# Reshaping an antibody against an ArsR-type helix-turn-helix protein

An arginine projecting from a helix was the landmark of this site, offering a long stalk to lie against and a charged tip for hydrogen bonds. It belonged to the target, an HTH ArsR-type domain-containing protein from Nitrososphaerota, and the binder was an antibody Fv. All structures and binding outcomes described here came from a predictive model, and none was measured.

Target sequence: MEELSETVSAQDLLLKLIEREPGIRYRELLRSTGFANGVLTYHLSALERASVIRVDRQQARITRYYPVNVPESESQVLGYIRHEPIREIVSFVLSQDMCTFAEIVEHTGKAPSTISAHLKRLKDAGILSVRYGEYQLYSLANKELIADVLSKYRQTFADKVVDNYVEMLDEL

Starting antibody: VH: EVQLVESGGGLVQPGGSLRLSCAASGFTISSYEMHWVRQAPGKGLEWVAYIDEDDGSTSYADSVKGRFTISADTSKNTAYLQMNSLRAEDTAVYYCARDYGNDETPGGMAYWGQGTLVTVSS VL: DIQMTQSPSSLSASVGDRVTITCRASQSVYSFLAWYQQKPGKAPKLLIYSASTLQSGVPSRFSGSGSGTDFTLTISSLQPEDFATYYCQQNRNYKYTFGQGTKVEIK

Co-folded model of the target and the binder:
Amino acid sequence: MEELSETVSAQDLLLKLIEREPGIRYRELLRSTGFANGVLTYHLSALERASVIRVDRQQARITRYYPVNVPESESQVLGYIRHEPIREIVSFVLSQDMCTFAEIVEHTGKAPSTISAHLKRLKDAGILSVRYGEYQLYSLANKELIADVLSKYRQTFADKVVDNYVEMLDEL
Amino acid sequence: EVQLVESGGGLVQPGGSLRLSCAASGFTISSYEMHWVRQAPGKGLEWVAYIDEDDGSTSYADSVKGRFTISADTSKNTAYLQMNSLRAEDTAVYYCARDYGNDETPGGMAYWGQGTLVTVSS
Amino acid sequence: DIQMTQSPSSLSASVGDRVTITCRASQSVYSFLAWYQQKPGKAPKLLIYSASTLQSGVPSRFSGSGSGTDFTLTISSLQPEDFATYYCQQNRNYKYTFGQGTKVEIK
């Protein structure tokens, strides 16, 4: 009885943390709770078996947790825009119909090689489209999905830059 | 084999700037926590800065906040420490270090470079 | 900020001695504490992580204990290669604060 009560309490805590921050990493759950690895793994496995969470193990050495009510299309986007520099790029491209590499570099203030690597990741993921011509022009492959994700999950992005773009989307 | 090689140390005057590099091999820095840790001559270890390229998060010791910037270039597999407004108390050997590399072992710095010396002197 | 206070600052010991080094956090770090060994002119070496888990390749004479605010590194039978400086480090809050260090010297 007490063991079952403690198990339910721990799983309720973990589910609340995962619901508050969809895509939260295992290490953040570890740091937030102070659970030993065996305890944390046990409870997360139980939540997964009960189909109340979904586990993403696709990125190397990173495990992320989502409530089951977050669609895979949204969780895939969340996995990229959780990275603040990538989120800044995606938000800028959303605000511009199309933009050049140089415009993205100027906006972000990051090294061109860093931006190039991020753009490749986003192209390979199908988040960005590139139109070839005199200049390479970048646009979002699915503007509506990106806008919805940025708006729907803005509380998980404790970031003033994201708040500004969400306010901009409300004006559109 | 995991290796970290620091470079860019040297002699600089107070108020000057210097950029340190940490070239990584045997792993991709985008998947790991990268750190700078310094040690003044005859003194203990002082953590300086942290970056995780996966989520873009950074953190700085209060002693360097506003003056130092940690960054990474994943295409070159290299982390950087831009040091501005240098002071004599910034004189130290600067190590770069990598986290253990999985979510089950947060924060343990399992891999270290050999360090690069920064001397801030008139 | 979480401050780490290490004691003693130095100690003298003989080969075969049991050595105990303590580390206190200003607030709970749960078990997110690591121990490092450093020899002169060398980079630090990770000994223990998660308060008590021995890093691969570290001799079993090293052990860590504690949780919350009070932590201990123990060397059960000091060997010649163990004369070094030891550091604790908390890693709970993305401010990876080191203790001041403990120098273990030959008596």

Numbering runs sequentially along each chain, without an antibody scheme. Antibody residues are marked heavy or light, and unmarked residues are the target's.

That arginine was R31. In the starting design, the first lead, it was hydrogen bonded by light Y94, light Y96 and the backbone of light N91. Acidic heavy-chain residues paired with R25, R27 and R64.

## Light Y30F/R92F/Y94D

Light Y30F/R92F/Y94D ranked worse than the starting design. The antibody shifted, and both new phenylalanines lay against R31. Light Y94 had stacked against and hydrogen bonded with E28 and R31, whereas the aspartate held no lasting contact. A short acid near E28 was plausibly a poor fit, although that replacement was not tested alone.

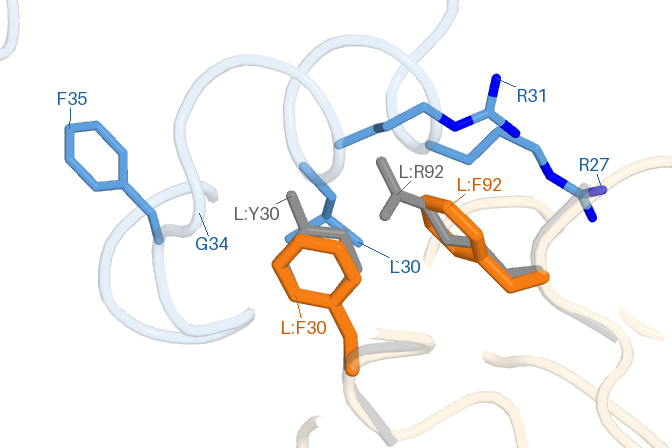
Light Y30F/R92F near target R27, L30, R31 and G34, with the old binder overlaid on the new pose, old side chains gray, new ones orange and target residues blue. In every panel, a dashed line is a polar contact in that particular model; the text follows the consensus of the predictions, so the two can differ.

## Heavy S31D/E104N/P106G

Heavy S31D/E104N/P106G underperformed the starting design in silico. Heavy position 31 stayed out of steady contact, and heavy N104 kept the backbone bond to N37 and the contact with Y26. Glycine, however, gave up the fit of heavy P106 against L30 and R31. Removing the proline ring may also have loosened CDR-H3.

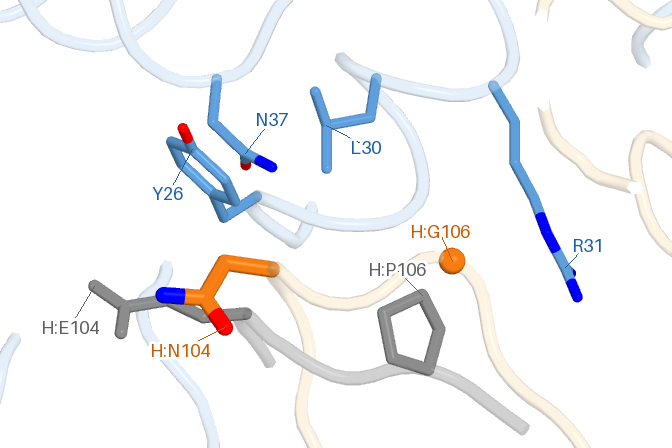
Heavy E104N/P106G beside target Y26, L30, R31 and N37.

## Heavy Y100T/E104N/P106A/G108I

With heavy Y100T/E104N/P106A/G108I, the antibody was far less likely to bind than the starting design, by the model. No reliable placement emerged, so new contacts could not be read. Heavy Y100 and heavy G108 had made no stable target contact, but changing them along with the loop's contacting residues may have distorted CDR-H3.

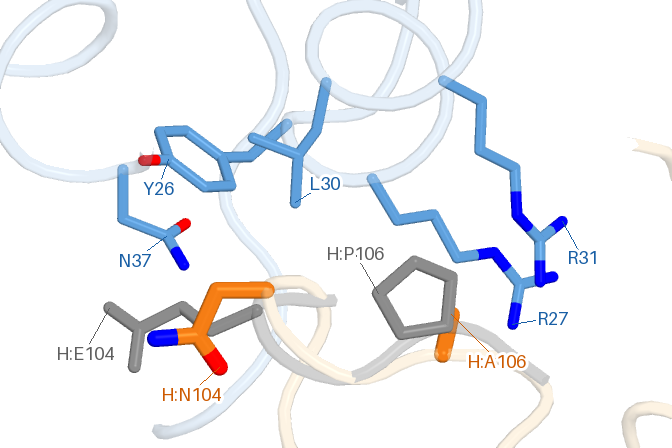
Heavy E104N/P106A with target Y26, L30, R31 and N37.

## Heavy D54Y/D55T/E104I and light F32L

Heavy D54Y/D55T/E104I with light F32L outperformed the starting design in silico and became the current lead. As the antibody repositioned, heavy position 54 traded salt bridges with R25 and R64 for a tyrosine that hydrogen bonded to Q59 and lay against Q59, I62 and R121. Heavy position 55 left R27 for H83, and heavy E53 gained a salt bridge with R121.

Heavy I104 still met Y26, and light L32 still met R31. Broader surface contact may have outweighed the lost charge pairs, but no single replacement could be credited.

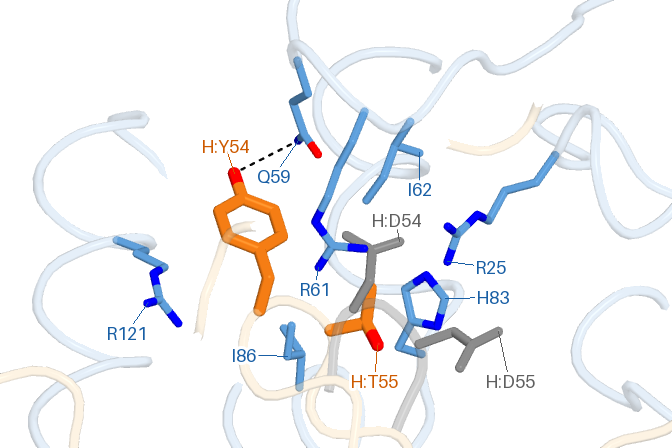
Heavy D54Y/D55T among target R25, Q59, I62, H83 and R121.

## Heavy S57D

On its own, heavy S57D ranked better than the current lead and was carried forward. The CDR-H2 serine had only grazed H83, a target loop residue, while aspartate settled against it and formed a hydrogen bond. A carboxylate is a good acceptor for a histidine ring NH, which probably explained the gain.

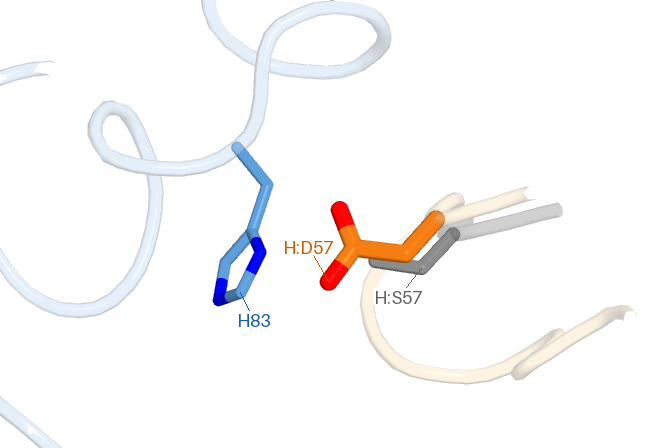
Heavy S57D next to target H83.

## Heavy S30Y/E33D and light Y94H

The variant with heavy S30Y/E33D and light Y94H ranked worse than the current lead. Heavy position 30 exchanged its backbone bond to R61 for contact with R121, and heavy E53 lost its salt bridge to that arginine. Heavy D33 preserved the pairing with R27. Light H94 retained hydrogen bonds to E28 and R31 but no longer lay against E28 or V162, so either chain could have been responsible.

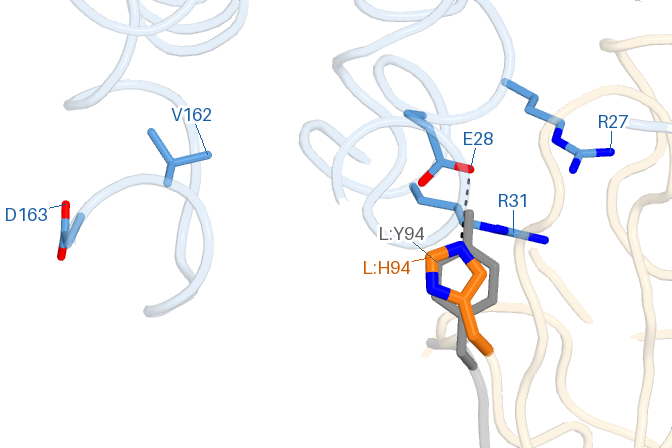
Light Y94H near target E28, R31 and V162.

## Heavy Y54D and light R92F/Y94H

Combining heavy Y54D with light R92F/Y94H gave a variant that ranked far worse. The model could not place it with confidence. In the current lead, heavy Y54 had covered Q59, I62 and R121, while light R92 had reached V166, D170 and the R31 backbone. Replacing both, along with light Y94, may have removed support from both chains at once.

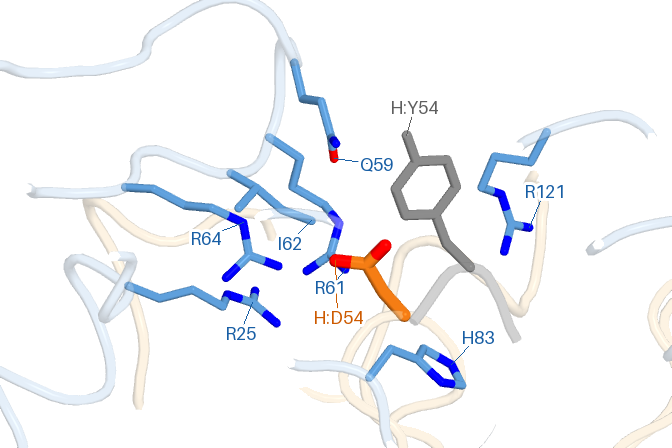
Heavy Y54D with target Q59, I62, R64 and R121.

## Heavy G56W/S59K and light Y30S/L32F

Heavy G56W/S59K plus light Y30S/L32F underperformed the current lead by a wide margin in silico. Where glycine had skimmed P85 and H118, tryptophan pressed against H83 and R121. The antibody moved, and heavy D57 lost its hydrogen bond to H83, suggesting that the added bulk displaced CDR-H2. Heavy K59 found no regular partner, light S30 kept G34 but lost T33, and light F32 met L30 as well as R31.

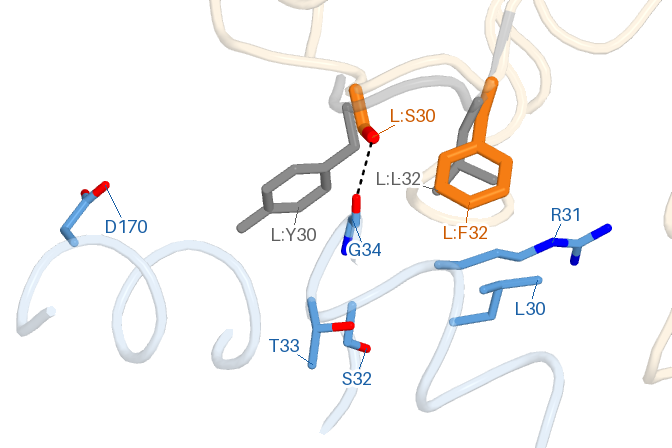
Light Y30S/L32F beside target L30, R31, T33 and G34.

## Heavy D57Q

By the model, heavy D57Q made binding less likely. The aspartate's hydrogen bond to H83 disappeared, and glutamine only brushed H83 and P85. This isolated replacement suggested that polarity alone was insufficient, and that the charge or shorter reach of aspartate mattered.

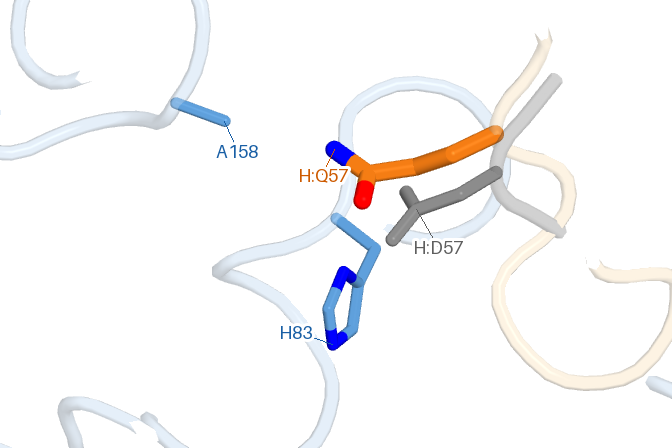
Heavy D57Q with target H83 and A158.

## Heavy D57N/G101Y and light Y94N

Heavy D57N/G101Y with light Y94N ranked below the current lead. Asparagine, similar to aspartate in size but neutral, also lost the bond to H83, which hinted at a role for charge. Heavy Y101 scarcely reached R61, like the glycine before it. Light N94 kept a hydrogen bond to R31 but gave up the ring's contacts with E28, R31 and V162.

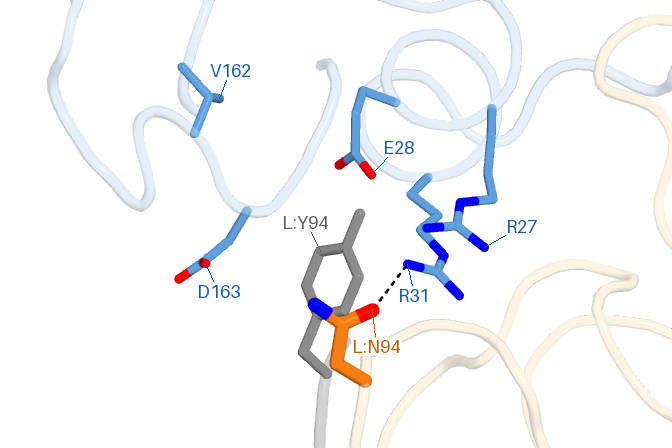
Light Y94N facing target E28, R31 and V162.

## Heavy Y32Q/E53Q/G56F/I104H

Heavy Y32Q/E53Q/G56F/I104H ranked far worse than the current lead. Neutral heavy Q53 could not keep the salt bridge with R121, and heavy F56 put a ring against T114 and H118. The binding position changed, and heavy S30 and heavy D52 lost their bonds to R61. Heavy Q32 remained peripheral. Heavy H104 added a hydrogen bond to T63, evidently too little to compensate.

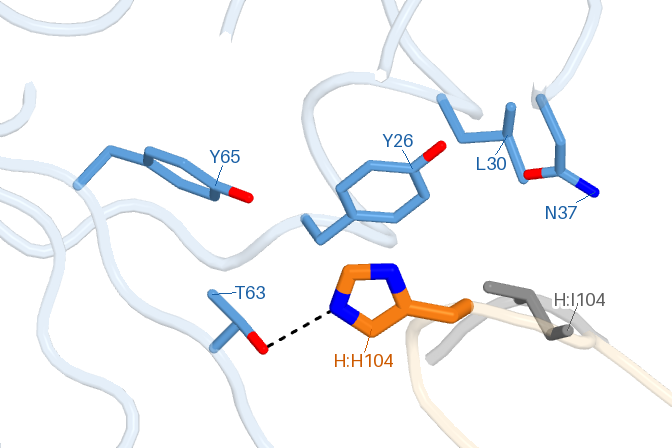
Heavy I104H among target Y26, N37 and T63.

## Heavy S30Y

Tested alone, heavy S30Y underperformed in silico. Serine had bonded to R61 through its backbone, whereas tyrosine spread over A117, H118 and R121, hydrogen bonding to H118 and R121. Heavy E53 switched from R121 to T114, and heavy D57 lost its close fit against H83. The ring's new contacts seemed to come at the expense of more useful ones.

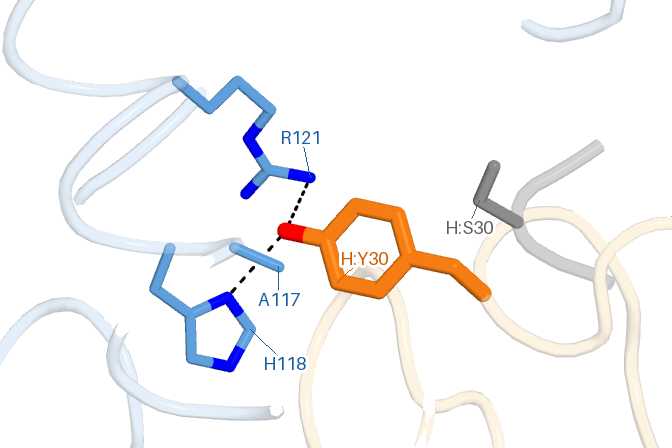
Heavy S30Y beside target A117, H118 and R121.

## Heavy T55D/I104N and light R92Y

The model made heavy T55D/I104N with light R92Y far less likely to bind than the current lead. Heavy D55 added bonds to R25 and H83, but heavy D57 lost its own bond to H83, perhaps through competition between neighboring acids. Heavy N104 still lay against Y26. Light Y92 rested on R31 without the arginine's contacts to V166, D170 and the R31 backbone. These changes did not clearly explain so large a drop.

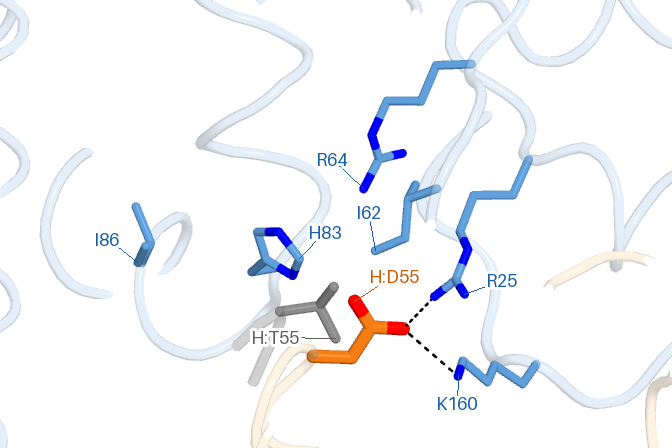
Heavy T55D near target R25, R64 and H83.

## Heavy E33D/N102S and light N91Y

Heavy E33D/N102S with light N91Y outperformed the current lead in silico and took its place. The shorter heavy D33 kept the salt bridge to R27, and heavy S102 made a backbone bond to R27 where asparagine had hardly made contact. Light Y91 retained the backbone bond to R31.

Unchanged residues gained too: the heavy G101 backbone bonded to R27, and heavy P106 added contact with R27 and a backbone bond to R31. Together, the replacements may have seated CDR-H3 more closely on the helix.

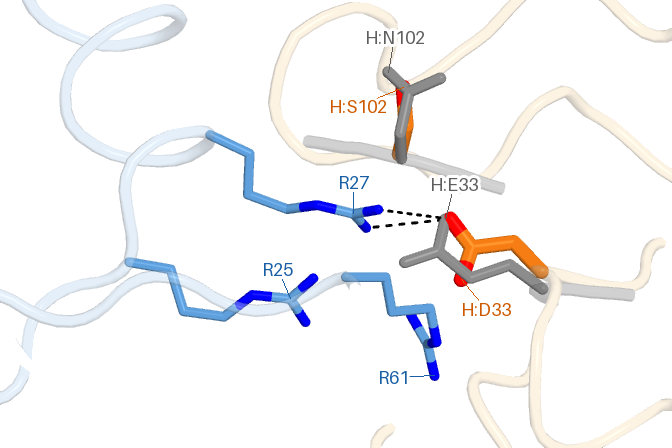
Heavy E33D/N102S with target R25, R27 and R61.

## Heavy S30W/T55Y and light L32K

Heavy S30W/T55Y with light L32K ranked worse than the new lead. Like tyrosine before it, heavy W30 lay against R121 while heavy E53 lost its salt bridge there. Heavy Y55 reached beyond H83 to I62 and R64. Light K32 added a bond to the L30 backbone, but light R92 and light Y94 lost bonds to R31, possibly because the lysine's positive charge disturbed that arginine.

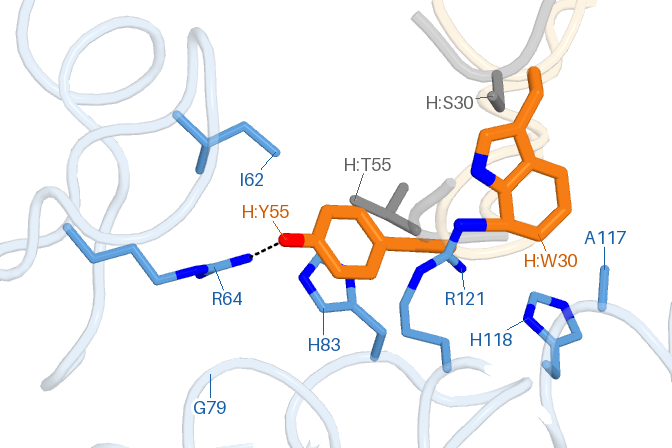
Heavy S30W/T55Y among target I62, R64, H83, H118 and R121.

## Heavy Y32E and light Y94W/Y96E

In silico, heavy Y32E with light Y94W/Y96E greatly underperformed the current lead. Heavy E32 turned a marginal contact with R61 into a salt bridge, and light E96 replaced a hydrogen bond to R31 with a salt bridge. However, light W94 lacked the tyrosine's hydrogen bonds to E28 and R31, heavy E53 lost R121, and heavy I104 no longer sat against Y26 and N37. Matching more arginines with acids was apparently no substitute for the existing fit.

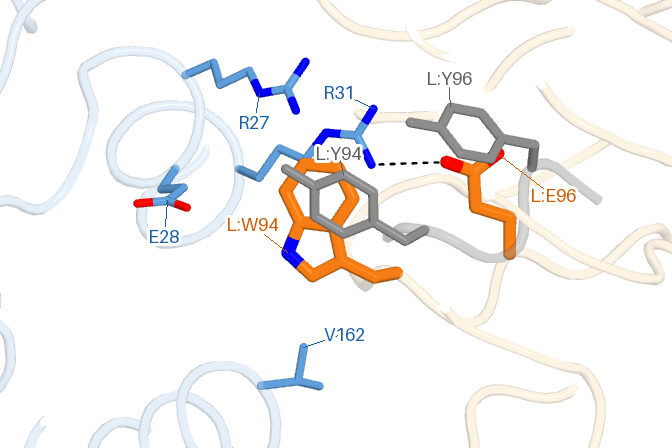
Light Y94W/Y96E around target R27, E28, R31 and V162.

## Heavy G56L

The single replacement heavy G56L ranked far worse than the current lead. Leucine leaned on H118, which glycine had only skimmed. Meanwhile heavy E53 lost its salt bridge to R121, heavy A72 its backbone bond to T114, and heavy I104 its contact with Y26. As with tryptophan and phenylalanine, the side chain may have acted as a wedge or prevented a turn that glycine allowed.

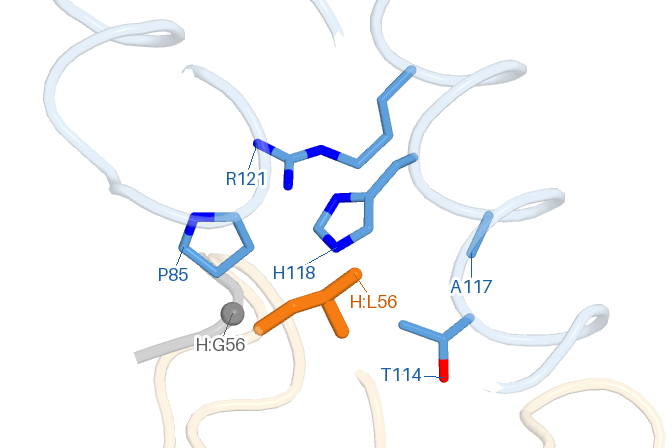
Heavy G56L near target P85, T114, H118 and R121.

## The resulting antibody

The best design carried heavy E33D/D54Y/D55T/S57D/N102S/E104I and light F32L/N91Y. It ranked far better than the starting design, and its interface was predicted with confidence.

Final antibody: VH: EVQLVESGGGLVQPGGSLRLSCAASGFTISSYDMHWVRQAPGKGLEWVAYIDEYTGDTSYADSVKGRFTISADTSKNTAYLQMNSLRAEDTAVYYCARDYGSDITPGGMAYWGQGTLVTVSS VL: DIQMTQSPSSLSASVGDRVTITCRASQSVYSLLAWYQQKPGKAPKLLIYSASTLQSGVPSRFSGSGSGTDFTLTISSLQPEDFATYYCQQYRNYKYTFGQGTKVEIK

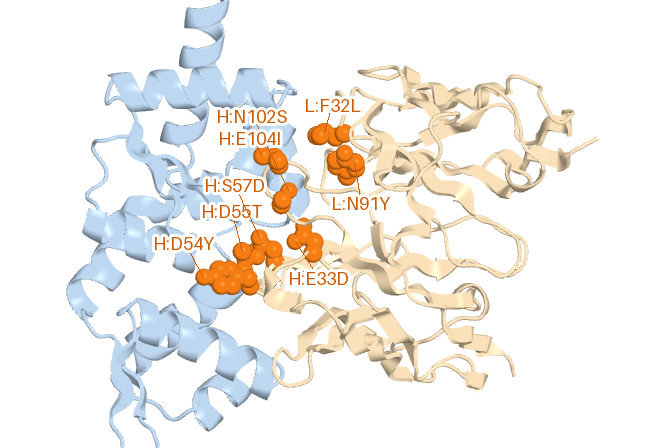
The whole final complex, with the target pale blue, the antibody pale orange and side chains that differ from the start as orange spheres.

## What the predictions favored

On the helix bearing R27 and R31, the predictions favored a close fit rich in backbone hydrogen bonds. Acids at heavy 33 and 103 paired with R27, while heavy I104, heavy P106 and light L32 supplied nonpolar surface. Tyrosines at light 94 and 96 held R31. Every variant that replaced light Y94 ranked lower, although none changed it alone.

Across the rest of the site, the favored CDR-H2 placed acids at heavy 52 for R25 and R61 and at heavy 53 for R121, a tyrosine at heavy 54 against Q59 and I62, and a threonine at heavy 55 beside H83. Single replacements gave the clearest guidance: aspartate at heavy 57 for H83, glycine at heavy 56, and serine over tyrosine at heavy 30.

The predictions argued against bulk at heavy 30 or 56, neutral amides at heavy 57, and adding acids simply because arginines were near. New contacts often failed to help when they cost existing ones, especially those of heavy E53 with R121 and heavy D57 with H83.